Client: The target is DNA polymerase III subunit delta from the Parcubacteria group.

Target sequence: MDDSRAVDIRGMVDAYEKSGMLHHAYLIEGDYENISPLLFDFFETKLLFPTHDNPDIWIDSFEQFGVDNGRVLKDFQSRKAIMHNRRIFVIHARFITEEAQNSLLKMFEEPADQTYFFLIMPSAEVLLPTLRSRLQVVTRVLSAPSEWSMELARKFVREDTVSRLRSIEKIVAEKDKDKAISFLGALECVVSRQVDGVGILSLEMRRALEDIQKYRGYMNGRAPSVKAILEHGALTMPRVG

Starting minibinder: GEYSISAEAMARNKYFVDLLLEVALLDEEASYIEDGRFRFRRRFFELLSGEDAERFKEFIRRANQ

Predicted structure:
Amino acid sequence: MDDSRAVDIRGMVDAYEKSGMLHHAYLIEGDYENISPLLFDFFETKLLFPTHDNPDIWIDSFEQFGVDNGRVLKDFQSRKAIMHNRRIFVIHARFITEEAQNSLLKMFEEPADQTYFFLIMPSAEVLLPTLRSRLQVVTRVLSAPSEWSMELARKFVREDTVSRLRSIEKIVAEKDKDKAISFLGALECVVSRQVDGVGILSLEMRRALEDIQKYRGYMNGRAPSVKAILEHGALTMPRVG
Amino acid sequence: GEYSISAEAMARNKYFVDLLLEVALLDEEASYIEDGRFRFRRRFFELLSGEDAERFKEFIRRANQ
Repeated sequence: MDDSRAVDIRGMVDAYEKSGMLHHAYLIEGDYENISPLLFDFFETKLLFPTHDNPDIWIDSFEQFGVDNGRVLKDFQSRKAIMHNRRIFVIHARFITEEAQNSLLKMFEEPADQTYFFLIMPSAEVLLPTLRSRLQVVTRVLSAPSEWSMELARKFVREDTVSRLRSIEKIVAEKDKDKAISFLGALECVVSRQVDGVGILSLEMRRALEDIQKYRGYMNGRAPSVKAILEHGALTMPRVG
Repeated sequence: GEYSISAEAMARNKYFVDLLLEVALLDEEASYIEDGRFRFRRRFFELLSGEDAERFKEFIRRANQ
């Protein structure tokens, strides 16, 4: 199993370096905490565009992006750049309401000159096809897992059920959705690499991946049970080693 | 809870682990973990079909023998 399942923004960066051109709107699928440092570094080092003290960048995070947020964004989008030759909007949203998605369609269809959007979401699957078709999709999988989540996942797959329940206890108790999402991404990475000497993933590990993909779906829903999802994983994940 | 099962015993039968998830997605407070054991409130069994509830109770009884 190869490492390409942990996707970063390199494809977008490479395309820009080759052509010198940005698409007007990007969809970056993954964890904001892992993606945003890469994206801001790209802005500063490749676009020479400051990410702080800059009136021409708009950065905001939403659990739910609604129609009122869309109206505010449309108003800001119509304004001219103040200090630089372009304006950049970075929108982090876990969920965008159907009404808000419909209201954004025209803005992404007919963007203002030198105006660029970067929408960061855990999953593109929740977007209406009409909105998604206006966005250049950078990734369909989680961004590269963080070191802490990889360390936890590697330990988790090797330990027994009781130890697994102990290892996830804090995430469950705090109902920490972001850490749970990061852990599930790392777990997928670890399990997908459990191939035999010929490079074939066992049926048991393939079924585990299917379960992890279901967990990701549940976790990206409106009100997921972090407890139910992670406890099921602790009880059912095959043991490695 | 009157019904409880060790986490290790719970893990041995995926059919019942899947039922645990199904119920928890409806009401996560219907069961809980205490001292390495899953404990089940009355409503846990109320959220299952009558057949599944009886099978789950029998699974717990046999695991605790």

Consultant: All structures and outcomes here are computed predictions, plausible but never verified by measurement.

Client: The first round is A11V+K14I+L20V. The binder's A11 rests against target L235, K14 lies against T236, and L20 just grazes L235. Would that be an upgrade for binding?

Consultant: No, a large predicted downgrade, with no reliable bound structure. Branched side chains may fit these helical positions poorly, but no single mutation can be blamed.

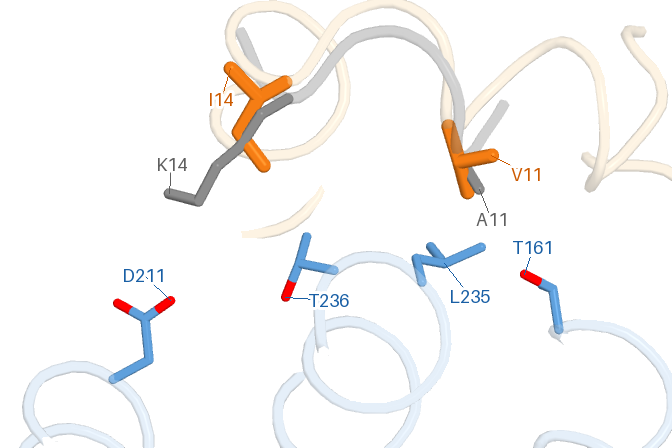
A11V and K14I near target T161, D211, L235 and T236, with old side chains gray, new ones orange and target residues blue. Each close-up shows one of several predicted models, with close polar atoms joined by dashes; the text goes by what most predictions agree on, which may be fewer bonds.

Client: Take A7Y+E8V+A11M. Binder A7 brushes target T161, V162, L165 and L235, while A11 meets L235. E8 touches target V162, near the like-charged D160. Is binding better or worse than the parent sequence's?

Consultant: Far worse, by prediction, and the binder's placement becomes uncertain. Enlarging two alanines may cause crowding that outweighs any relief from charge repulsion.

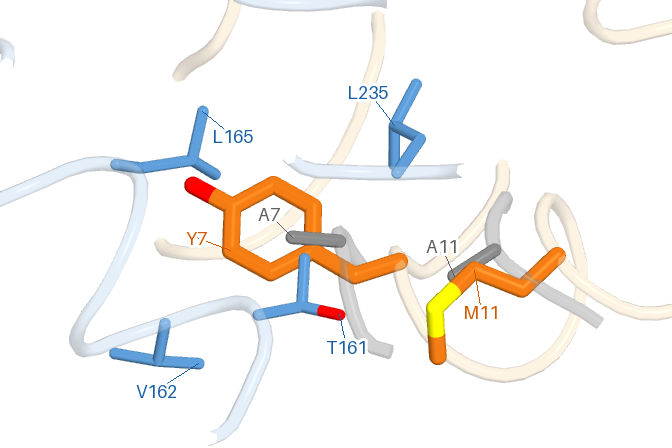
A7Y and A11M beside target T161, V162, L165 and L235.

Client: Binder A11 contacts target L235, I33 contacts L165 and E231, and F38 contacts L165 and L235. True or false: A11F+I33F+F38E would cost some binding.

Consultant: True, much of it is predicted to go, and no convincing complex emerges. Added bulk and a charge facing the target's leucines are both plausible causes.

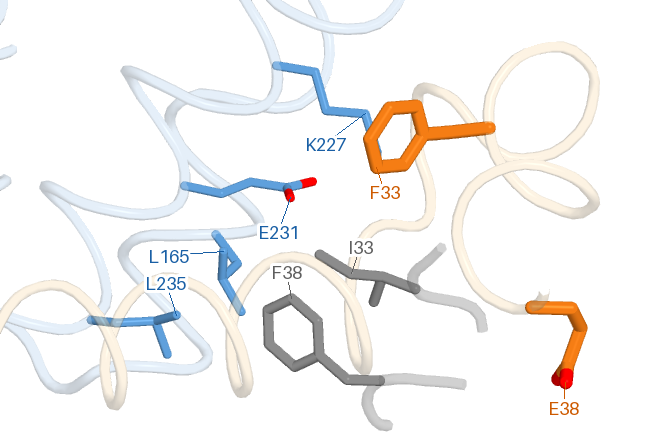
I33F and F38E, laid onto the parent sequence's pose, with target L165, K227, E231 and L235.

Client: The binder's loop residue E28 makes a salt bridge to target K175, a hydrogen bond to S225 and a backbone hydrogen bond to K227. Does binding get worse or better with E28W?

Consultant: Much worse, the model suggests, with no dependable binding position. A large aromatic ring probably cannot stand in for a carboxylate in this polar spot.

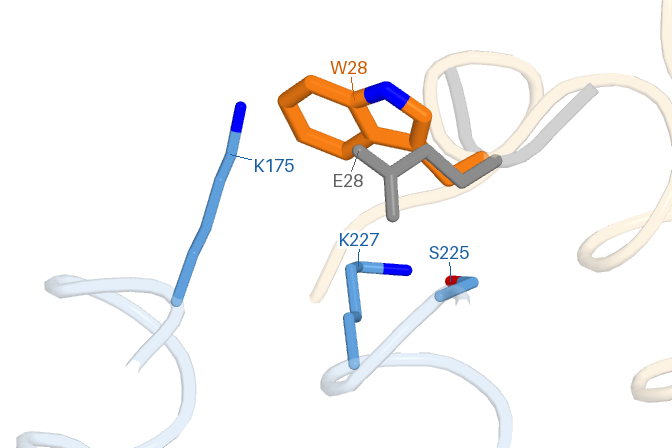
E28W near target K175, S225 and K227.

Client: Suppose the same glutamate, with those same bonds, changes by E28D. An upgrade?

Consultant: No, more of a wash in the predictions, so E28 stays. Aspartate loses the salt bridge to target K175 but sits against S225 and keeps both hydrogen bonds. Those bonds may matter more than the bridge.

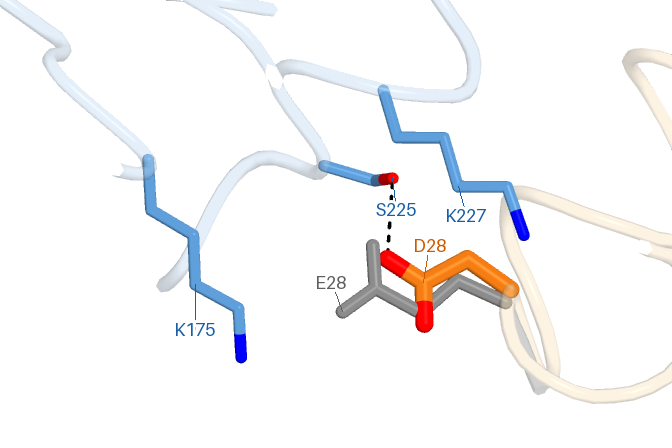
E28D with target K175, S225 and K227.

Client: Binder M10, in the first helix, leans on target L235. Tell me whether M10N leaves binding better or worse.

Consultant: Worse, as modelled. Asparagine hardly reaches the target's L235, and a short polar side chain probably covers a leucine less well than methionine does.

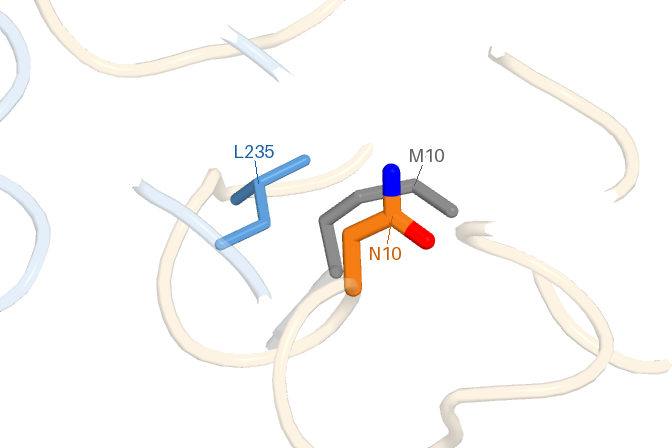
M10N beside target L235.

Client: Binder K14, in the second helix, lies against target T236. True or false: K14R would cost some binding.

Consultant: False; predicted binding rises substantially. Arginine keeps that contact and adds a salt bridge to target D211. Its longer reach and broad charged tip likely allow a pairing that lysine misses. K14R enters the parent sequence.

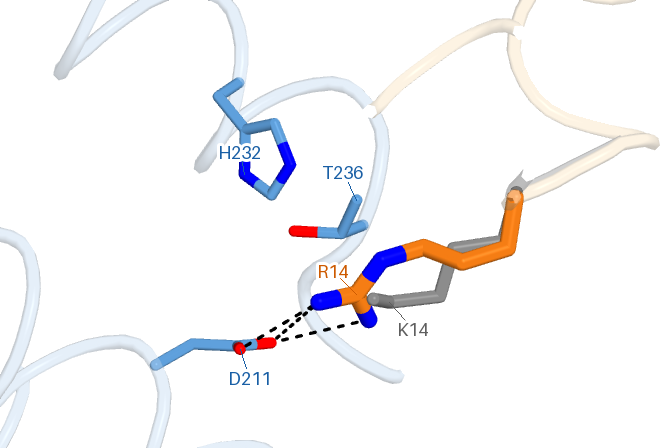
K14R with target D211, H232 and T236.

Client: Further along that helix, A24 sits against target A228. Can you tell me whether binding gets worse or better with A24P?

Consultant: Worse, most likely. Proline still meets target A228, and binder L21 even gains a contact with target I229, and binder S31 a hydrogen bond to K227. The contacts don't explain the predicted loss, though proline may strain the helix.

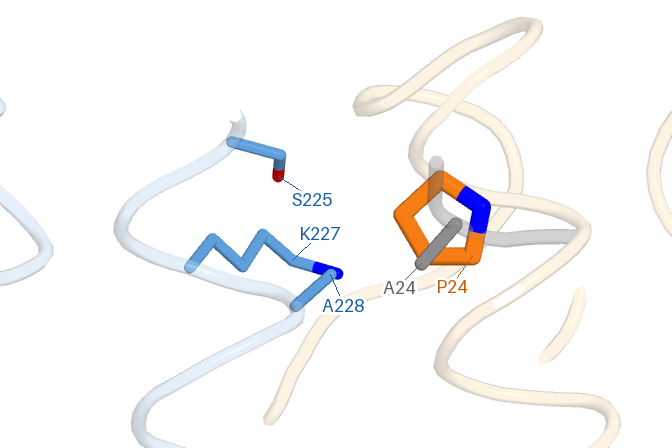
A24P near target S225, K227 and A228.

Client: Suppose someone swaps in M10L+V17A. Binder M10 touches target L235, and V17 touches H232, L235 and T236. Is that an upgrade?

Consultant: Yes, a predicted upgrade. Both new residues contact target L235, although A17 gives up H232 and T236. Binder A11 now reaches target T161, and binder L25 reaches A228. Perhaps the more compact side chains let the helices settle closer. Both mutations carry forward, with their separate contributions unknown.

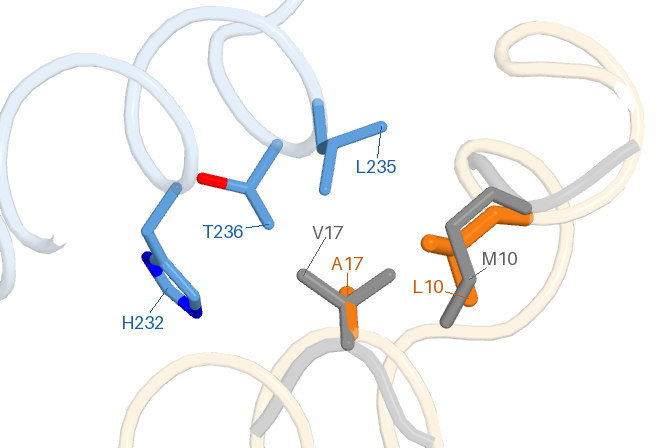
V17A and M10L with target H232, L235 and T236.

Client: Next is G1S+F16M+A24G. Binder G1 and F16 have no consistent target contact, while A24 meets target A228. Better or worse than the parent sequence?

Consultant: Better, according to the model. S1 and M16 still make no lasting contact, and G24 only skims target S225 and A228. Binder L21 picks up target I229, while binder L25 loses A228. These contacts offer no clear explanation, and no one mutation earns the credit. All three join the parent sequence.

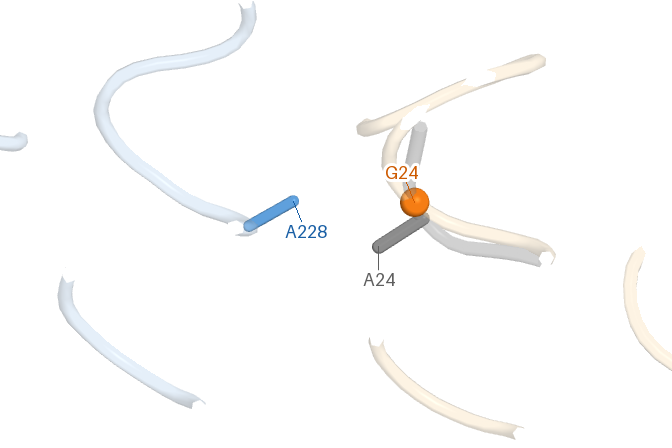
A24G beside target A228.

Client: On a binder strand, S31 makes a backbone hydrogen bond to target K227, and I33 lies against L165 and E231. True or false: S31W+I33K would cost some binding.

Consultant: False; predicted binding is about level, and the parent sequence stands. W31 keeps the backbone bond and rests against target K227 and E231. K33 leaves L165 but forms a salt bridge with E231, while binder E28 shifts its packing from target K227 to S225. The gains and losses may cancel.

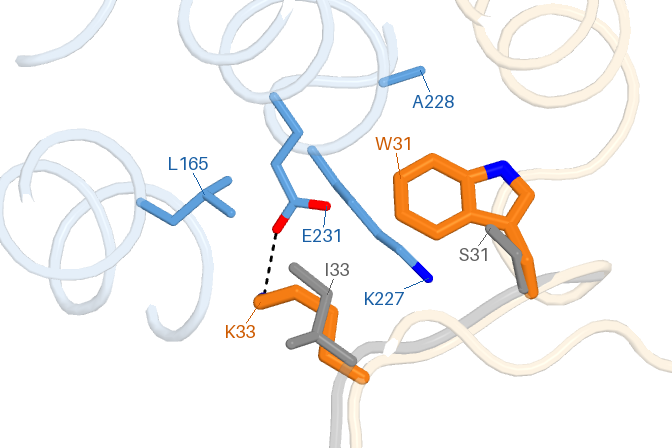
S31W and I33K with target L165, K227, A228 and E231.

Client: Binder F38 now covers target L165, E231 and L235. Does binding get worse or better with F38N?

Consultant: Worse, the prediction says. Asparagine holds no stable contact with the target, and binder E28 no longer nestles against target K227. The large nonpolar ring seems to be needed to span the two leucines.

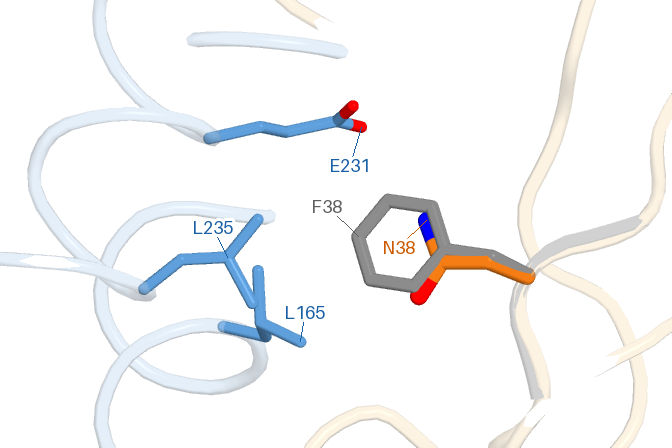
F38N near target L165, E231 and L235.

Client: Consider G24Y+I33H+F38L. Binder G24 skims target S225 and A228, I33 meets L165 and E231, and F38 meets those two plus L235. Would that be an upgrade?

Consultant: No, a steep predicted downgrade. Y24 contacts target K227, A228 and E231, hydrogen-bonding to the last, and H33 touches L165 and E169. But L38 only grazes E231 and L235, and binder L21 loses target I229. Tyrosine may wedge the helix away while leucine underfills the ring's place, though the effects can't be separated.

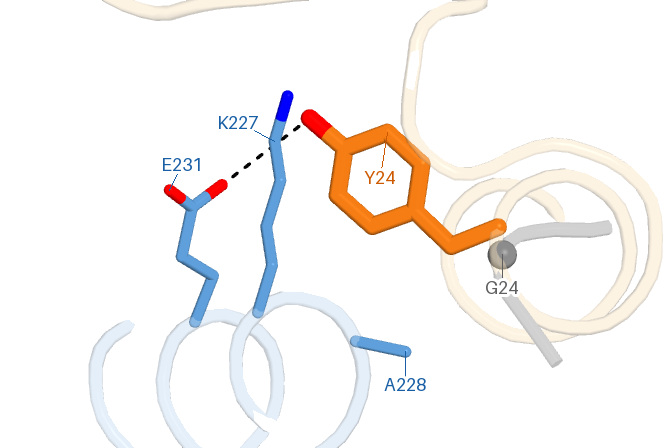
G24Y with target K227, A228 and E231.

Client: Binder L25 now rests against target Y218. Tell me whether L25M leaves binding better or worse.

Consultant: Neither; predicted binding looks about equal, so L25 stays. Methionine keeps target Y218 and adds S225 and I229, but its greater flexibility may offset the extra contact.

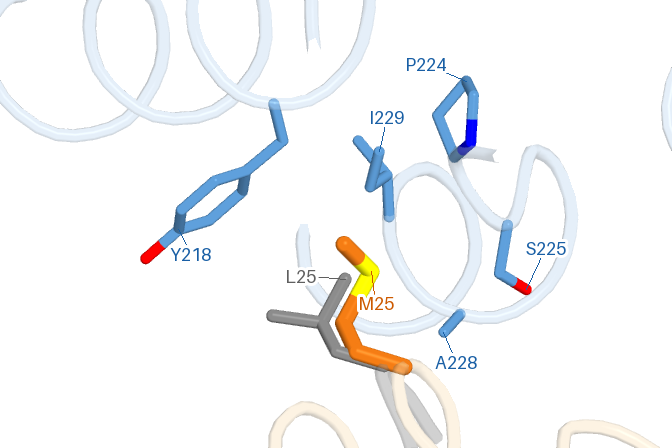
L25M among target Y218, P224, S225, A228 and I229.

Client: Binder A7 brushes target T161, V162, L165 and L235. A11 meets T161 and L235, and F38 covers L165, E231 and L235. True or false: A7Y+A11M+F38L would cost some binding.

Consultant: True, the predicted loss is large. Y7 presses against all four of its target neighbors, and binder L25 gains target I229. However, binder M11 and A17 both lose target L235, and L38 has no consistent contact. As with the earlier A7Y+E8V+A11M, bulk on the first helix may push the binder off that leucine, although F38L could share the blame.

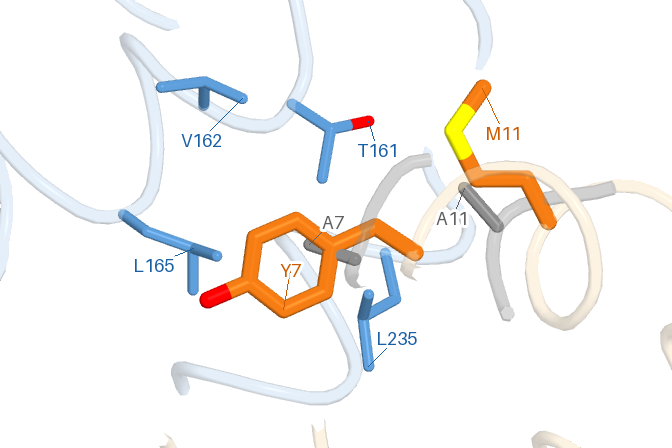
A7Y and A11M with target T161, V162, L165 and L235.

Client: Which design comes out best overall?

Consultant: The parent sequence from the tenth round, carrying G1S+M10L+K14R+F16M+V17A+A24G. It is predicted to bind far better than the starting design, with a confidently modelled interface.

Its sequence: SEYSISAEALARNRYMADLLLEVGLLDEEASYIEDGRFRFRRRFFELLSGEDAERFKEFIRRANQ

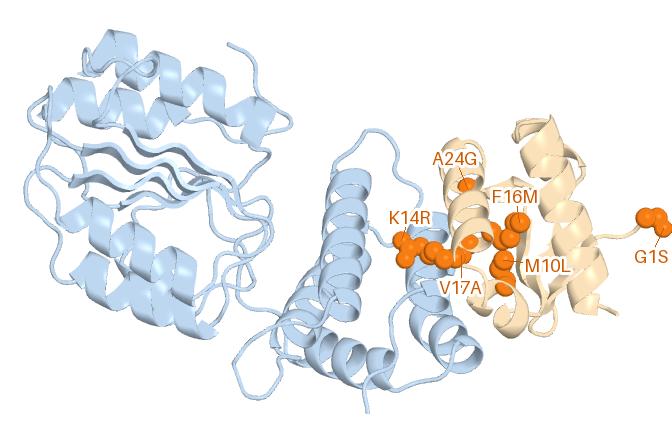
The whole final complex, with the target pale blue, the binder pale orange and side chains that differ from the start as orange spheres.

Client: So what does this target want from a binder?

Consultant: The predictions favor nonpolar cover around the target's L235 and L165, supplied by binder L10, A11, A17, I33 and F38. Position 10 suits leucine or methionine, and position 38 does best as phenylalanine. Along the second helix, binder L21 lies against target A228, I229 and H232, while leucine or methionine at 25 meets Y218.

Among polar contacts, the clearest predicted gain is arginine at binder position 14, paired with target D211. Position 28 accepts glutamate or aspartate, bonding to target S225 and K227. The best design also keeps hydrogen bonds from binder D18 to target H232 and, through the backbone, from binder S31 to target K227, though neither is tested by removal.

The predictions also lean toward small residues at binder positions 7, 11, 17 and 24, although that evidence comes mostly from combined mutations. They argue against asparagine at 10 or 38, proline at 24 and tryptophan at 28, and against adding bulk merely to make more contacts.